Researcher: A phenylalanine on a beta strand sits at the heart of this site, ringed by hydrophobic side chains from a 76-residue minibinder. The target is an alpha amylase C-terminal domain-containing protein from Salmonella enterica.

Target: SNCIAFSRSGTEENPGCVVVLSNGDDGEKTLLLGDNYANKTWRDFLGNRNEHVVTNDQGEATFFCNAGSVSVWVIEDV

Starting binder: SIEEQIKLLKEAIEKAKKSKPPGSPEGQEEEAKALGEFLKKVMSMSPDDFNFVFDDDSDPEEVEIFKETLKEVLSQ

This is the structural model for those sequences.
């Protein structure tokens, strides 16, 4: 499989994000984002995926991406 | 506009996938460039520390090309 993911720590003004990219099949990656991102709800800013992702108590979750595509996950403001 | 930037990113990724074999150095560079430009303009990203996760069987050259291209675009 050809799946890449990365995350960037954010600031109060520029929240972090998670990017997942696949050059082949549907892809997924599990990222540990840390305590600052525990229990957060994330959505795909690009609209390629419709599910919400929720990080656990340790700031860990699995993020998905459609085959040959990209997803860019941001914290959903409620 | 954000909608225009999303459209441009989607078009660039689609073109990169069509013009290169999956996982090729050129394909990785084109995708990283398009993604970097989007993240810089829309997310105000900078070339700070990143947490990257790659497949266990990833080609080290492809990994390095992706990382270096992304950081270069964000530094411009």

Modeller: That is target Phe6. The binder's three helices cover it and its neighbours, while a short binder strand pairs with target Ala5 and Ser7. All structures here are modelled, so every effect on binding is a prediction. Each binder mutant is compared with the template, the best design so far.

Researcher: What does Gln28Ser/Phe54Glu do? Gln28 in helix 2 grazes target Ile4 and Asn23, and loop residue Phe54 rests on that isoleucine.

Modeller: The predicted effect is neutral, so the template stays. Ser28 hydrogen-bonds to target Asn23, while Glu54 only brushes target Lys29. New hydrogen bonds may offset the lost packing.

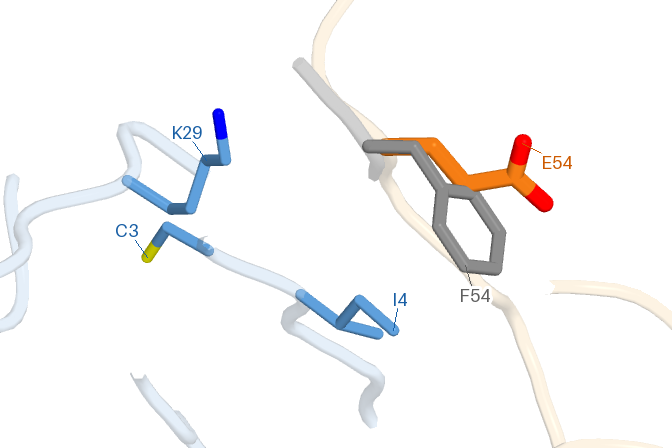
Phe54Glu near target Cys3, Ile4 and Lys29, with the old side chain gray, the new orange and target residues blue. These views use one predicted model apiece and draw its polar contacts as dashes; some don't hold up in repeat predictions, and the text doesn't count them.

Researcher: And Met43Phe/Phe50Val/Asn51Glu? Met43 in helix 2 touches target Phe45 and Val74. On the strand, Phe50 meets target Phe6 and Arg8, and Asn51 pairs with target Ser7.

Modeller: This mutant is more likely to bind, by the model, and becomes the template. Phe43 adds target Val72, Val50 retains target Phe6, and Glu51 keeps the backbone pairing. The ring may fill the hydrophobic patch better, though its contribution isn't isolated.

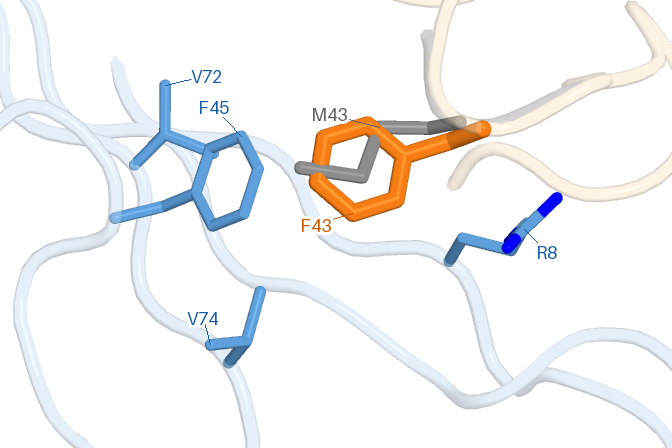
Met43Phe with target Arg8, Phe45, Val72 and Val74.

Researcher: What about Phe38His/Leu39Tyr/Phe66Val? In helix 2, Phe38 covers target Phe45 and Leu46, and Leu39 target Phe6 and Val19. Phe66 in helix 3 meets target Ile4, Phe6 and Leu21.

Modeller: The predicted effect is strongly negative, and the binder has no reliable placement. Added polarity and altered sizes probably spoil the hydrophobic face.

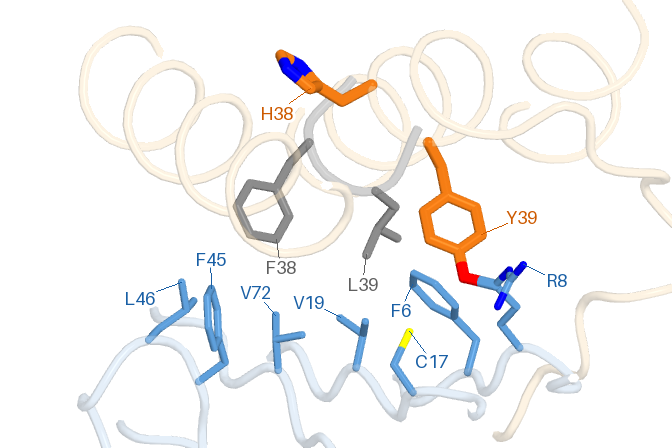
Leu39Tyr and Phe38His near target Phe6, Val19, Phe45 and Leu46.

Researcher: Take Gly27Leu/Glu31Met/Ser46Arg/Asp49Glu. Gly27 and Ser46 lack steady contacts, Glu31 in helix 2 meets target Leu21 and Asn23, and loop residue Asp49 meets target Arg8 and Ser9.

Modeller: Here the predicted effect is positive, and all four mutations are carried forward. Leu27 lies against target Asn23, Met31 against target Leu21, Asn23 and Ser69, and Glu49 forms a salt bridge with target Arg8. Arg46 stays free. Broader packing and the longer acid's reach could both help.

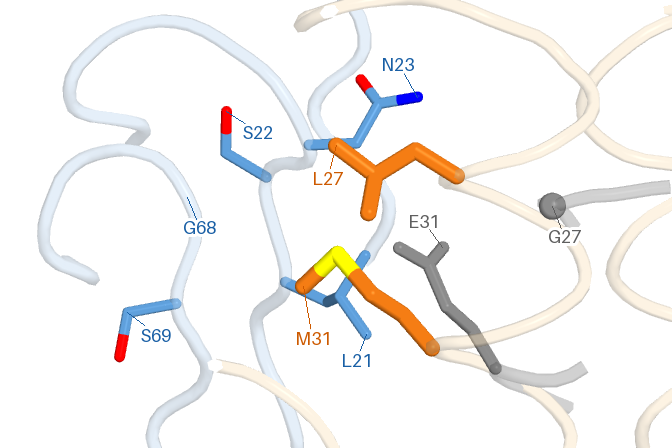
Glu31Met and Gly27Leu beside target Leu21, Asn23 and Ser69.

Researcher: How does Ser24Gln/Phe38Val/Glu51Leu fare? Ser24's loop backbone bonds to target Asn23, Phe38 covers target Phe45 and Leu46, and Glu51 pairs with target Ser7.

Modeller: By the model, it is far less likely to bind. Gln24 keeps its bond, but Val38 and Leu51 lose steady contact. Valine is probably too short to replace the ring, and the strand pairing also suffers.

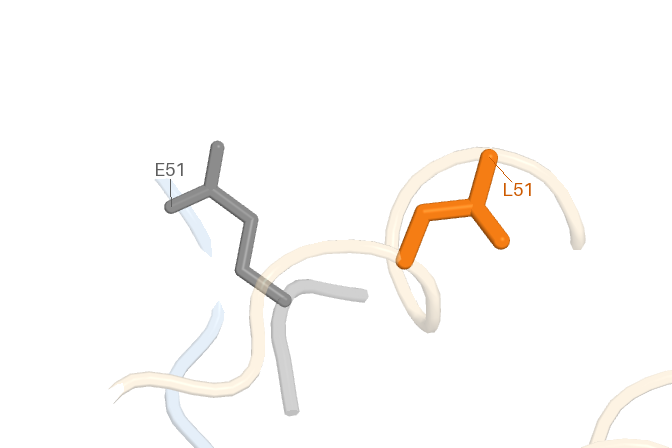
Glu51Leu, with the old binder laid onto the new pose and no target residue close enough to draw.

Researcher: And Gly23Val/Gln28Asn/Met45Phe? Loop residue Gly23 and Gln28 both hydrogen-bond to target Asn23, while Met45, just past helix 2, touches target Arg8.

Modeller: The predicted effect is large and negative. Asn28 keeps a bond, but Val23 loses the backbone one. Binder Phe45 adds target Phe6 and Cys17, yet helix 1 loses contacts with target Phe45 and Leu46, suggesting the binder shifts.

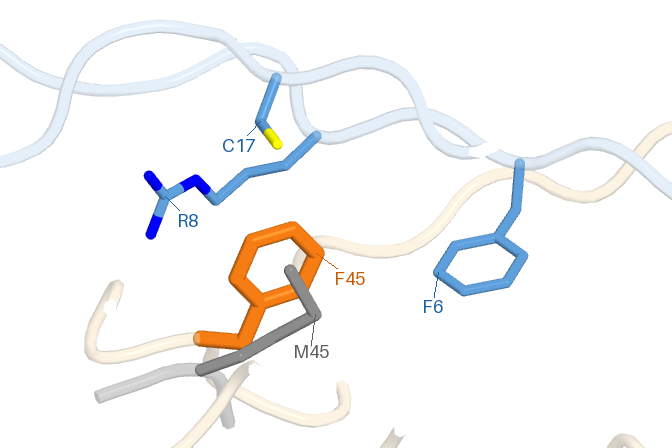
Met45Phe with target Phe6, Arg8 and Cys17.

Researcher: Consider Lys17Arg/Gln28Asn/Leu35Ala/Phe52Met. Lys17 in helix 1 bonds to target Gly68, and Gln28 to target Asn23. Leu35 in helix 2 touches target Phe6, Val19 and Val70, and strand residue Phe52 target Ile4 and Phe6.

Modeller: Binding is less likely in the model. Arg17 loses the hydrogen bond, Ala35 merely grazes target Leu21, and Met52 lies along target Phe6 to Arg8 as the strand's bonds to target Ala5 and Ser7 disappear. A cavity and a loosened strand are plausible causes.

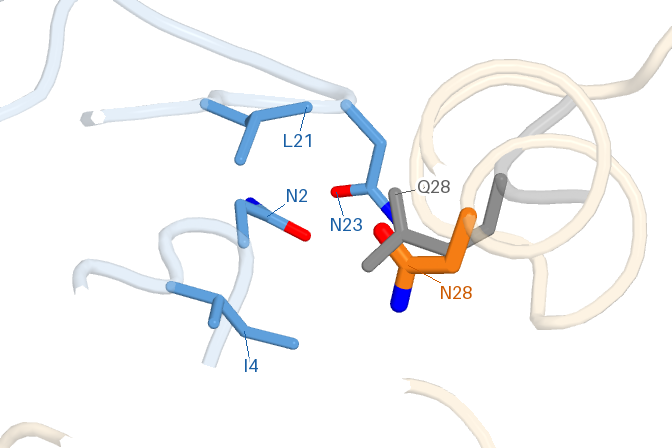
Gln28Asn near target Asn2, Ile4, Leu21 and Asn23.

Researcher: What of Lys10Glu/Val42Phe/Val53Ile? Lys10 in helix 1 bonds to target Leu46's backbone, Val42 in helix 2 touches target Phe45, and strand residue Val53 meets target Ala5 and Leu31.

Modeller: Its predicted effect is negative. Glu10 bonds to target Asn48 instead, and Phe42 loses contact. Ile53 preserves valine's contacts, so suspicion falls on the other two: glutamate cannot donate lysine's hydrogen bond, and the ring may not fit.

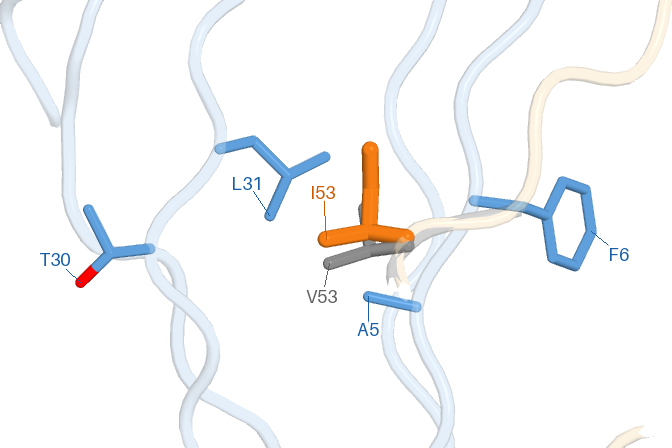
Val53Ile beside target Ala5, Phe6, Thr30 and Leu31.

Researcher: And Leu27Asp/Leu39Phe/Ser58Lys? Leu27 rests on target Asn23, Leu39 on target Phe6 and Val19, and loop residue Ser58 skims target Lys29.

Modeller: The model makes this one much less likely to bind. Phe39 adds target Cys17 and Val72, and Lys58 reaches target Asn2 and Ile4. However, Asp27 disengages and the preceding loop loses backbone bonds to target Asn23, which may outweigh those gains.

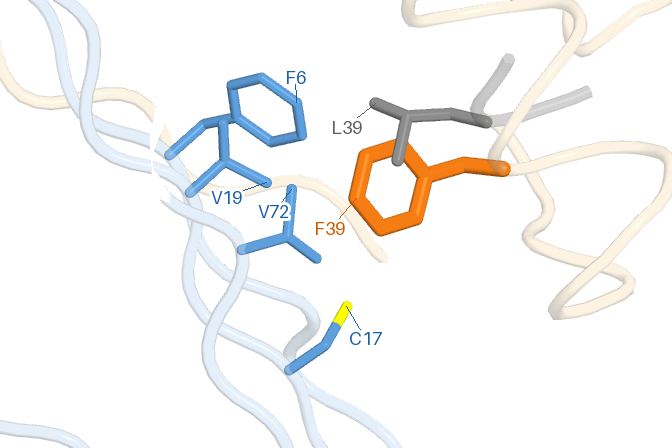
Leu39Phe among target Phe6, Cys17, Val19 and Val72.

Researcher: How about Ile6Leu/Asp55Arg/Ser58Arg/Leu70Glu? Ile6 in helix 1 touches target Phe45 and Leu46. Loop residue Asp55 salt-bridges target Lys29, which Ser58 skims, and Leu70 in helix 3 meets target Phe6.

Modeller: A strongly negative effect is predicted. Leu6 retains only target Leu46, and the others have no steady contact. Reversing a salt bridge's charge and putting an acid beside an aromatic patch are both probably costly.

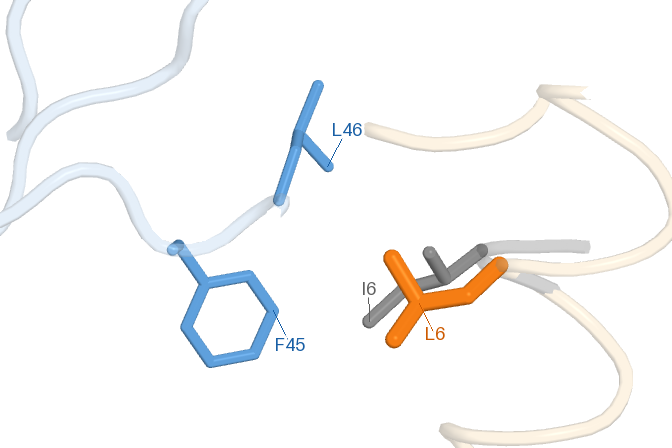
Ile6Leu with target Phe45 and Leu46.

Researcher: Take Lys17Leu/Gly23Gln/Phe43Trp/Glu49Tyr. Lys17 bonds to target Gly68, Gly23 to target Asn23, and Phe43's backbone and Glu49 to target Arg8. Phe43 also fills the patch around target Val72.

Modeller: This is far less likely to bind, by the model. Gln23 keeps its backbone bond, but Leu17 and Trp43 retain only packing, and Tyr49 gives up the salt bridge. Lost polar anchors and crowding by tryptophan may both contribute.

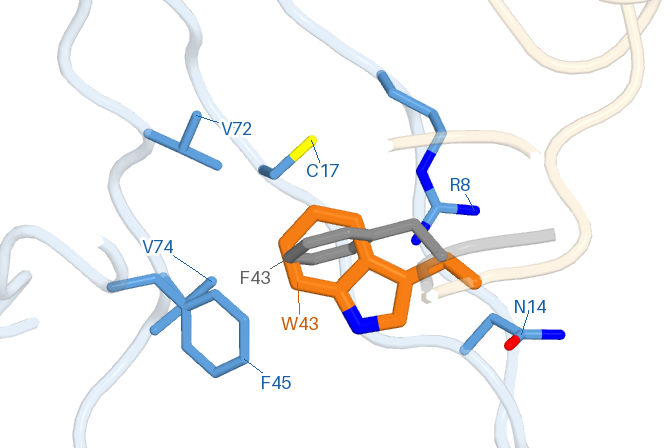
Phe43Trp near target Arg8, Cys17, Phe45, Val72 and Val74.

Researcher: And Leu9Tyr/Leu35Asp/Phe43Gln? Leu9 in helix 1 touches target Leu46, Leu35 target Phe6, Val19 and Val70, and Phe43 the patch around target Val72.

Modeller: The predicted effect is heavily negative, with no trustworthy arrangement of the complex. Burying polar groups, especially charged aspartate, would cost them their water without supplying partners.

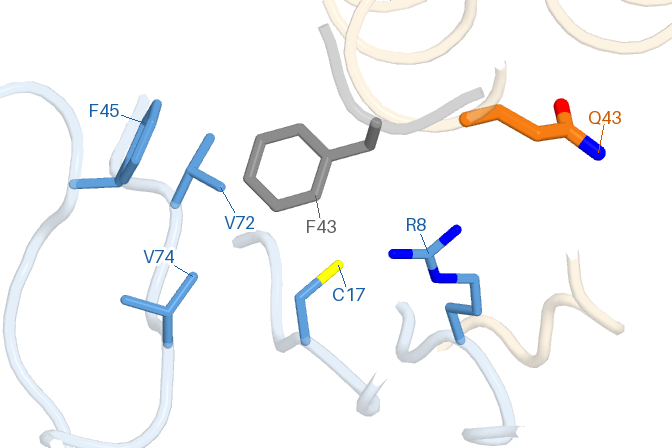
Phe43Gln laid onto the earlier design's pose, near target Arg8, Phe45 and Val72.

Researcher: What does Ile13His/Leu35Trp/Phe43Trp/Val53Met do? Ile13 in helix 1 shares target Val70 with Leu35, Phe43 sits by target Val72, and Val53 by target Ala5 and Leu31.

Modeller: Modelled binding becomes much less likely. His13 leaves target Val70, Trp35 leaves target Phe6, and helix 1 loses contacts with target Phe45 and Leu46. Trp43 stays on its patch and Met53 stays paired, but the bulky rings may prop the helices away.

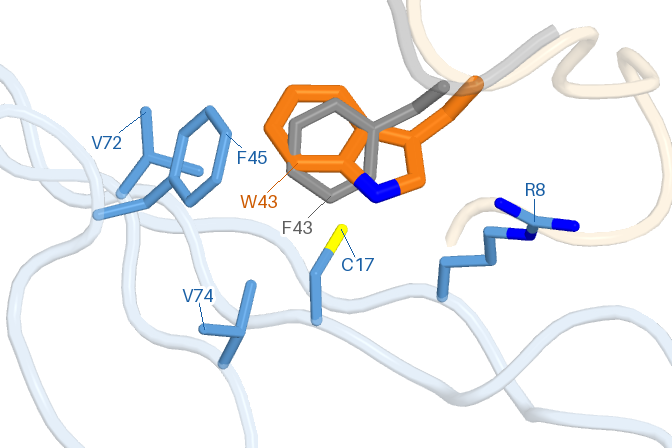
Phe43Trp with target Arg8, Cys17, Phe45, Val72 and Val74.

Researcher: And Glu49Met/Glu51Leu? Glu49 salt-bridges target Arg8 and pairs with target Ser9, while Glu51 pairs with target Ser7.

Modeller: The effect is predicted to be negative. Leu51 keeps its backbone bond, whereas Met49 only leans on target Arg8. Losing the polar interactions at position 49 is the likelier cause.

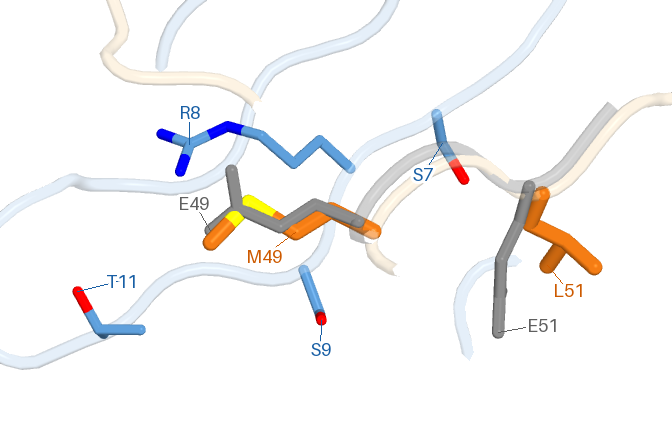
Glu49Met and Glu51Leu along target Ser7, Arg8 and Ser9.

Researcher: Consider Ile2Val/Glu51Asn/Glu61Lys/Glu62Asp. Ile2 in helix 1 touches target Phe45, and Glu51 target Ser7. In helix 3, Glu61 is free and Glu62 grazes target Asn2 and Ile4.

Modeller: It is about as likely to bind, by the model, and isn't kept. Val2 holds its contact, Asn51 adds a bond to target Ser9, and Asp62 one to target Asn2. Such bonds may gain little over bonds to water.

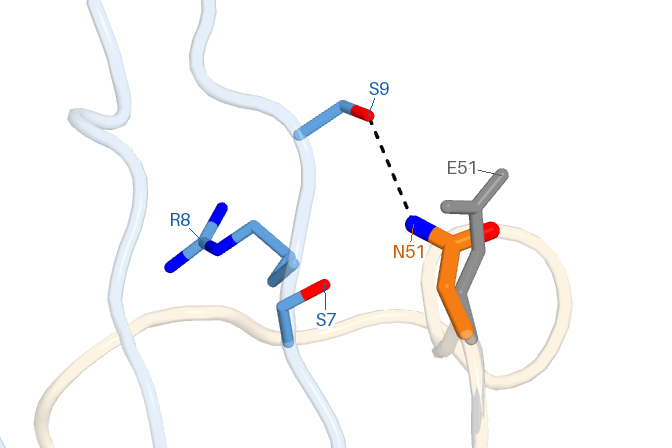
Glu51Asn beside target Ser7, Arg8 and Ser9.

Researcher: What about Glu49Asp/Glu51Asn/Phe52Tyr/Glu62Tyr? Glu49 engages target Arg8 and Ser9, Glu51 target Ser7, and Phe52 target Ile4 and Phe6, while Glu62 skims target Asn2.

Modeller: The prediction is essentially unchanged, so the template stands. Asp49 keeps the salt bridge, Asn51 the pairing and Tyr52 the contact with target Phe6, while Tyr62 meets target Asn2 and Asn23. Preserving the main interactions seems sufficient to break even.

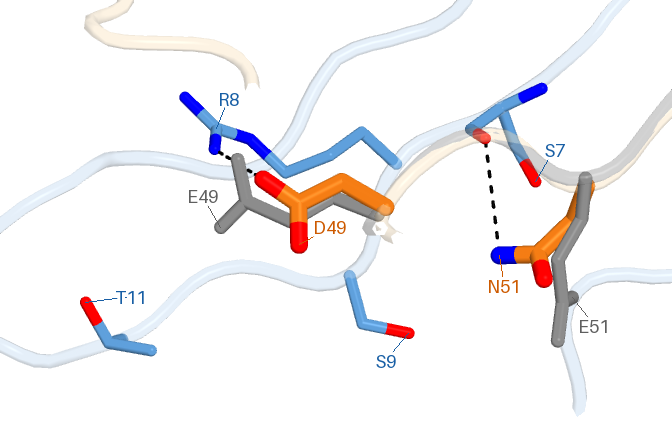
Glu49Asp and Glu51Asn near target Ser7, Arg8 and Ser9.

Researcher: And Phe52Tyr/Ser58Met? Phe52 lies on target Ile4 and Phe6, and Ser58 hardly reaches target Lys29.

Modeller: The predicted effect is positive, making this the template. Tyr52 retains target Phe6, and Met58 settles on target Asn2 and Ile4. Methionine's added packing is a plausible reason, since Tyr52 also appeared in a neutral mutant, but neither mutation is tested alone.

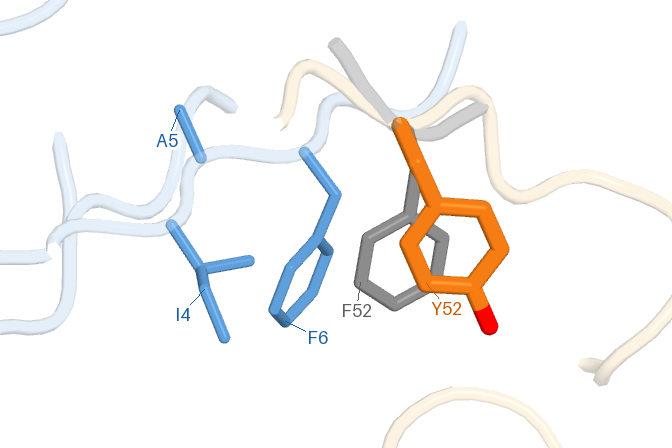
Phe52Tyr with target Ile4, Ala5 and Phe6.

Researcher: How does Ile2Thr/Val53Ile fare? Ile2 touches target Phe45, and Val53 pairs with target Ala5 while touching target Lys29 and Leu31.

Modeller: The predicted effect is neutral, and neither is kept. Both maintain their contacts, with Ile53 also resting against target Ala5. These positions appear to tolerate similar beta-branched side chains.

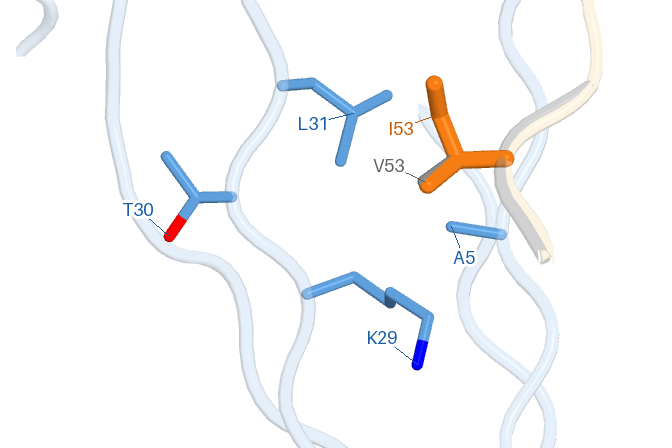
Val53Ile near target Ala5, Lys29, Thr30 and Leu31.

Researcher: And Ile2Val/Glu14Ala/Lys20Ala/Glu62Asp? Ile2 touches target Phe45, and Glu62 now bonds to target Asn2. Glu14 in helix 1 and loop residue Lys20 lack steady contacts.

Modeller: By the model, binding is about equally likely, and the template stays. Val2 and Asp62 preserve the contacts and the alanines make none, which probably explains it.

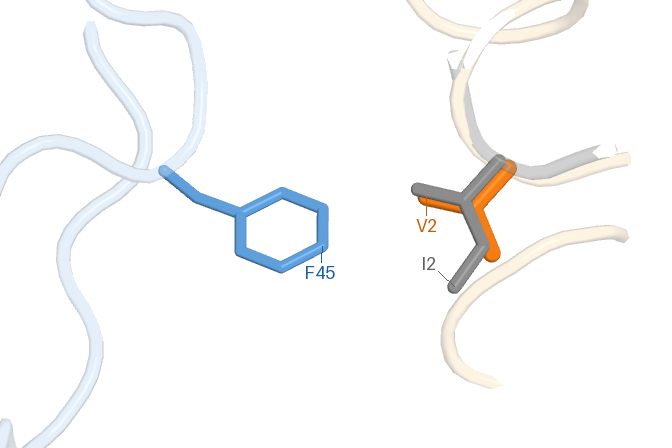
Ile2Val against target Phe45.

Researcher: Which design comes out best?

Modeller: The one carrying Gly27Leu/Glu31Met/Met43Phe/Ser46Arg/Asp49Glu/Phe50Val/Asn51Glu/Phe52Tyr/Ser58Met. It has a confidently predicted interface and is far more likely to bind than the start, by the model.

Its sequence: SIEEQIKLLKEAIEKAKKSKPPGSPELQEEMAKALGEFLKKVFSMRPDEVEYVFDDDMDPEEVEIFKETLKEVLSQ

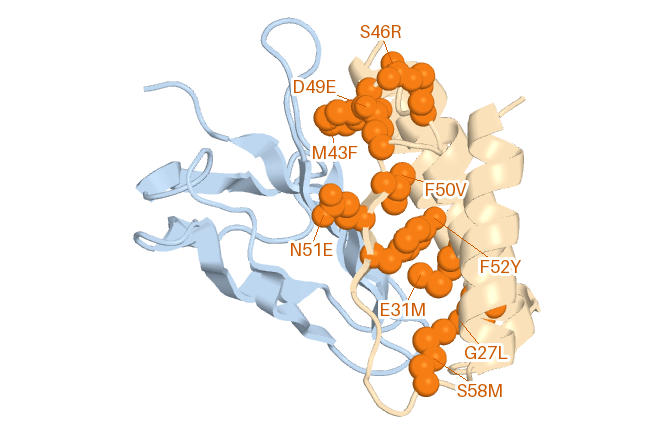
The final complex, target pale blue and binder pale orange, with side chains that differ from the start as orange spheres.

Researcher: What does this target want from a binder?

Modeller: The predictions favor a closely fitted hydrophobic face, though grouped mutations blur individual credit. Binder Leu35, Leu39, Tyr52, Phe66 and Leu70 surround target Phe6. Helix 1, Phe38 and Val42 cover the patch at target Phe45 and Leu46, and Phe43 reaches target Val72 and Val74. At the rim, they favor flexible nonpolar side chains: Leu27 and Met31 by target Asn23, and Met58 by target Ile4.

They also favor backbone bonds from binder positions 23, 51 and 53, Lys10 against target Leu46, and acids at 49 and 55 facing target Arg8 and Lys29. They argue against losing those acids, making the central face polar, shrinking Leu35 or Phe38, or putting larger rings at 35, 39, 42 or 43.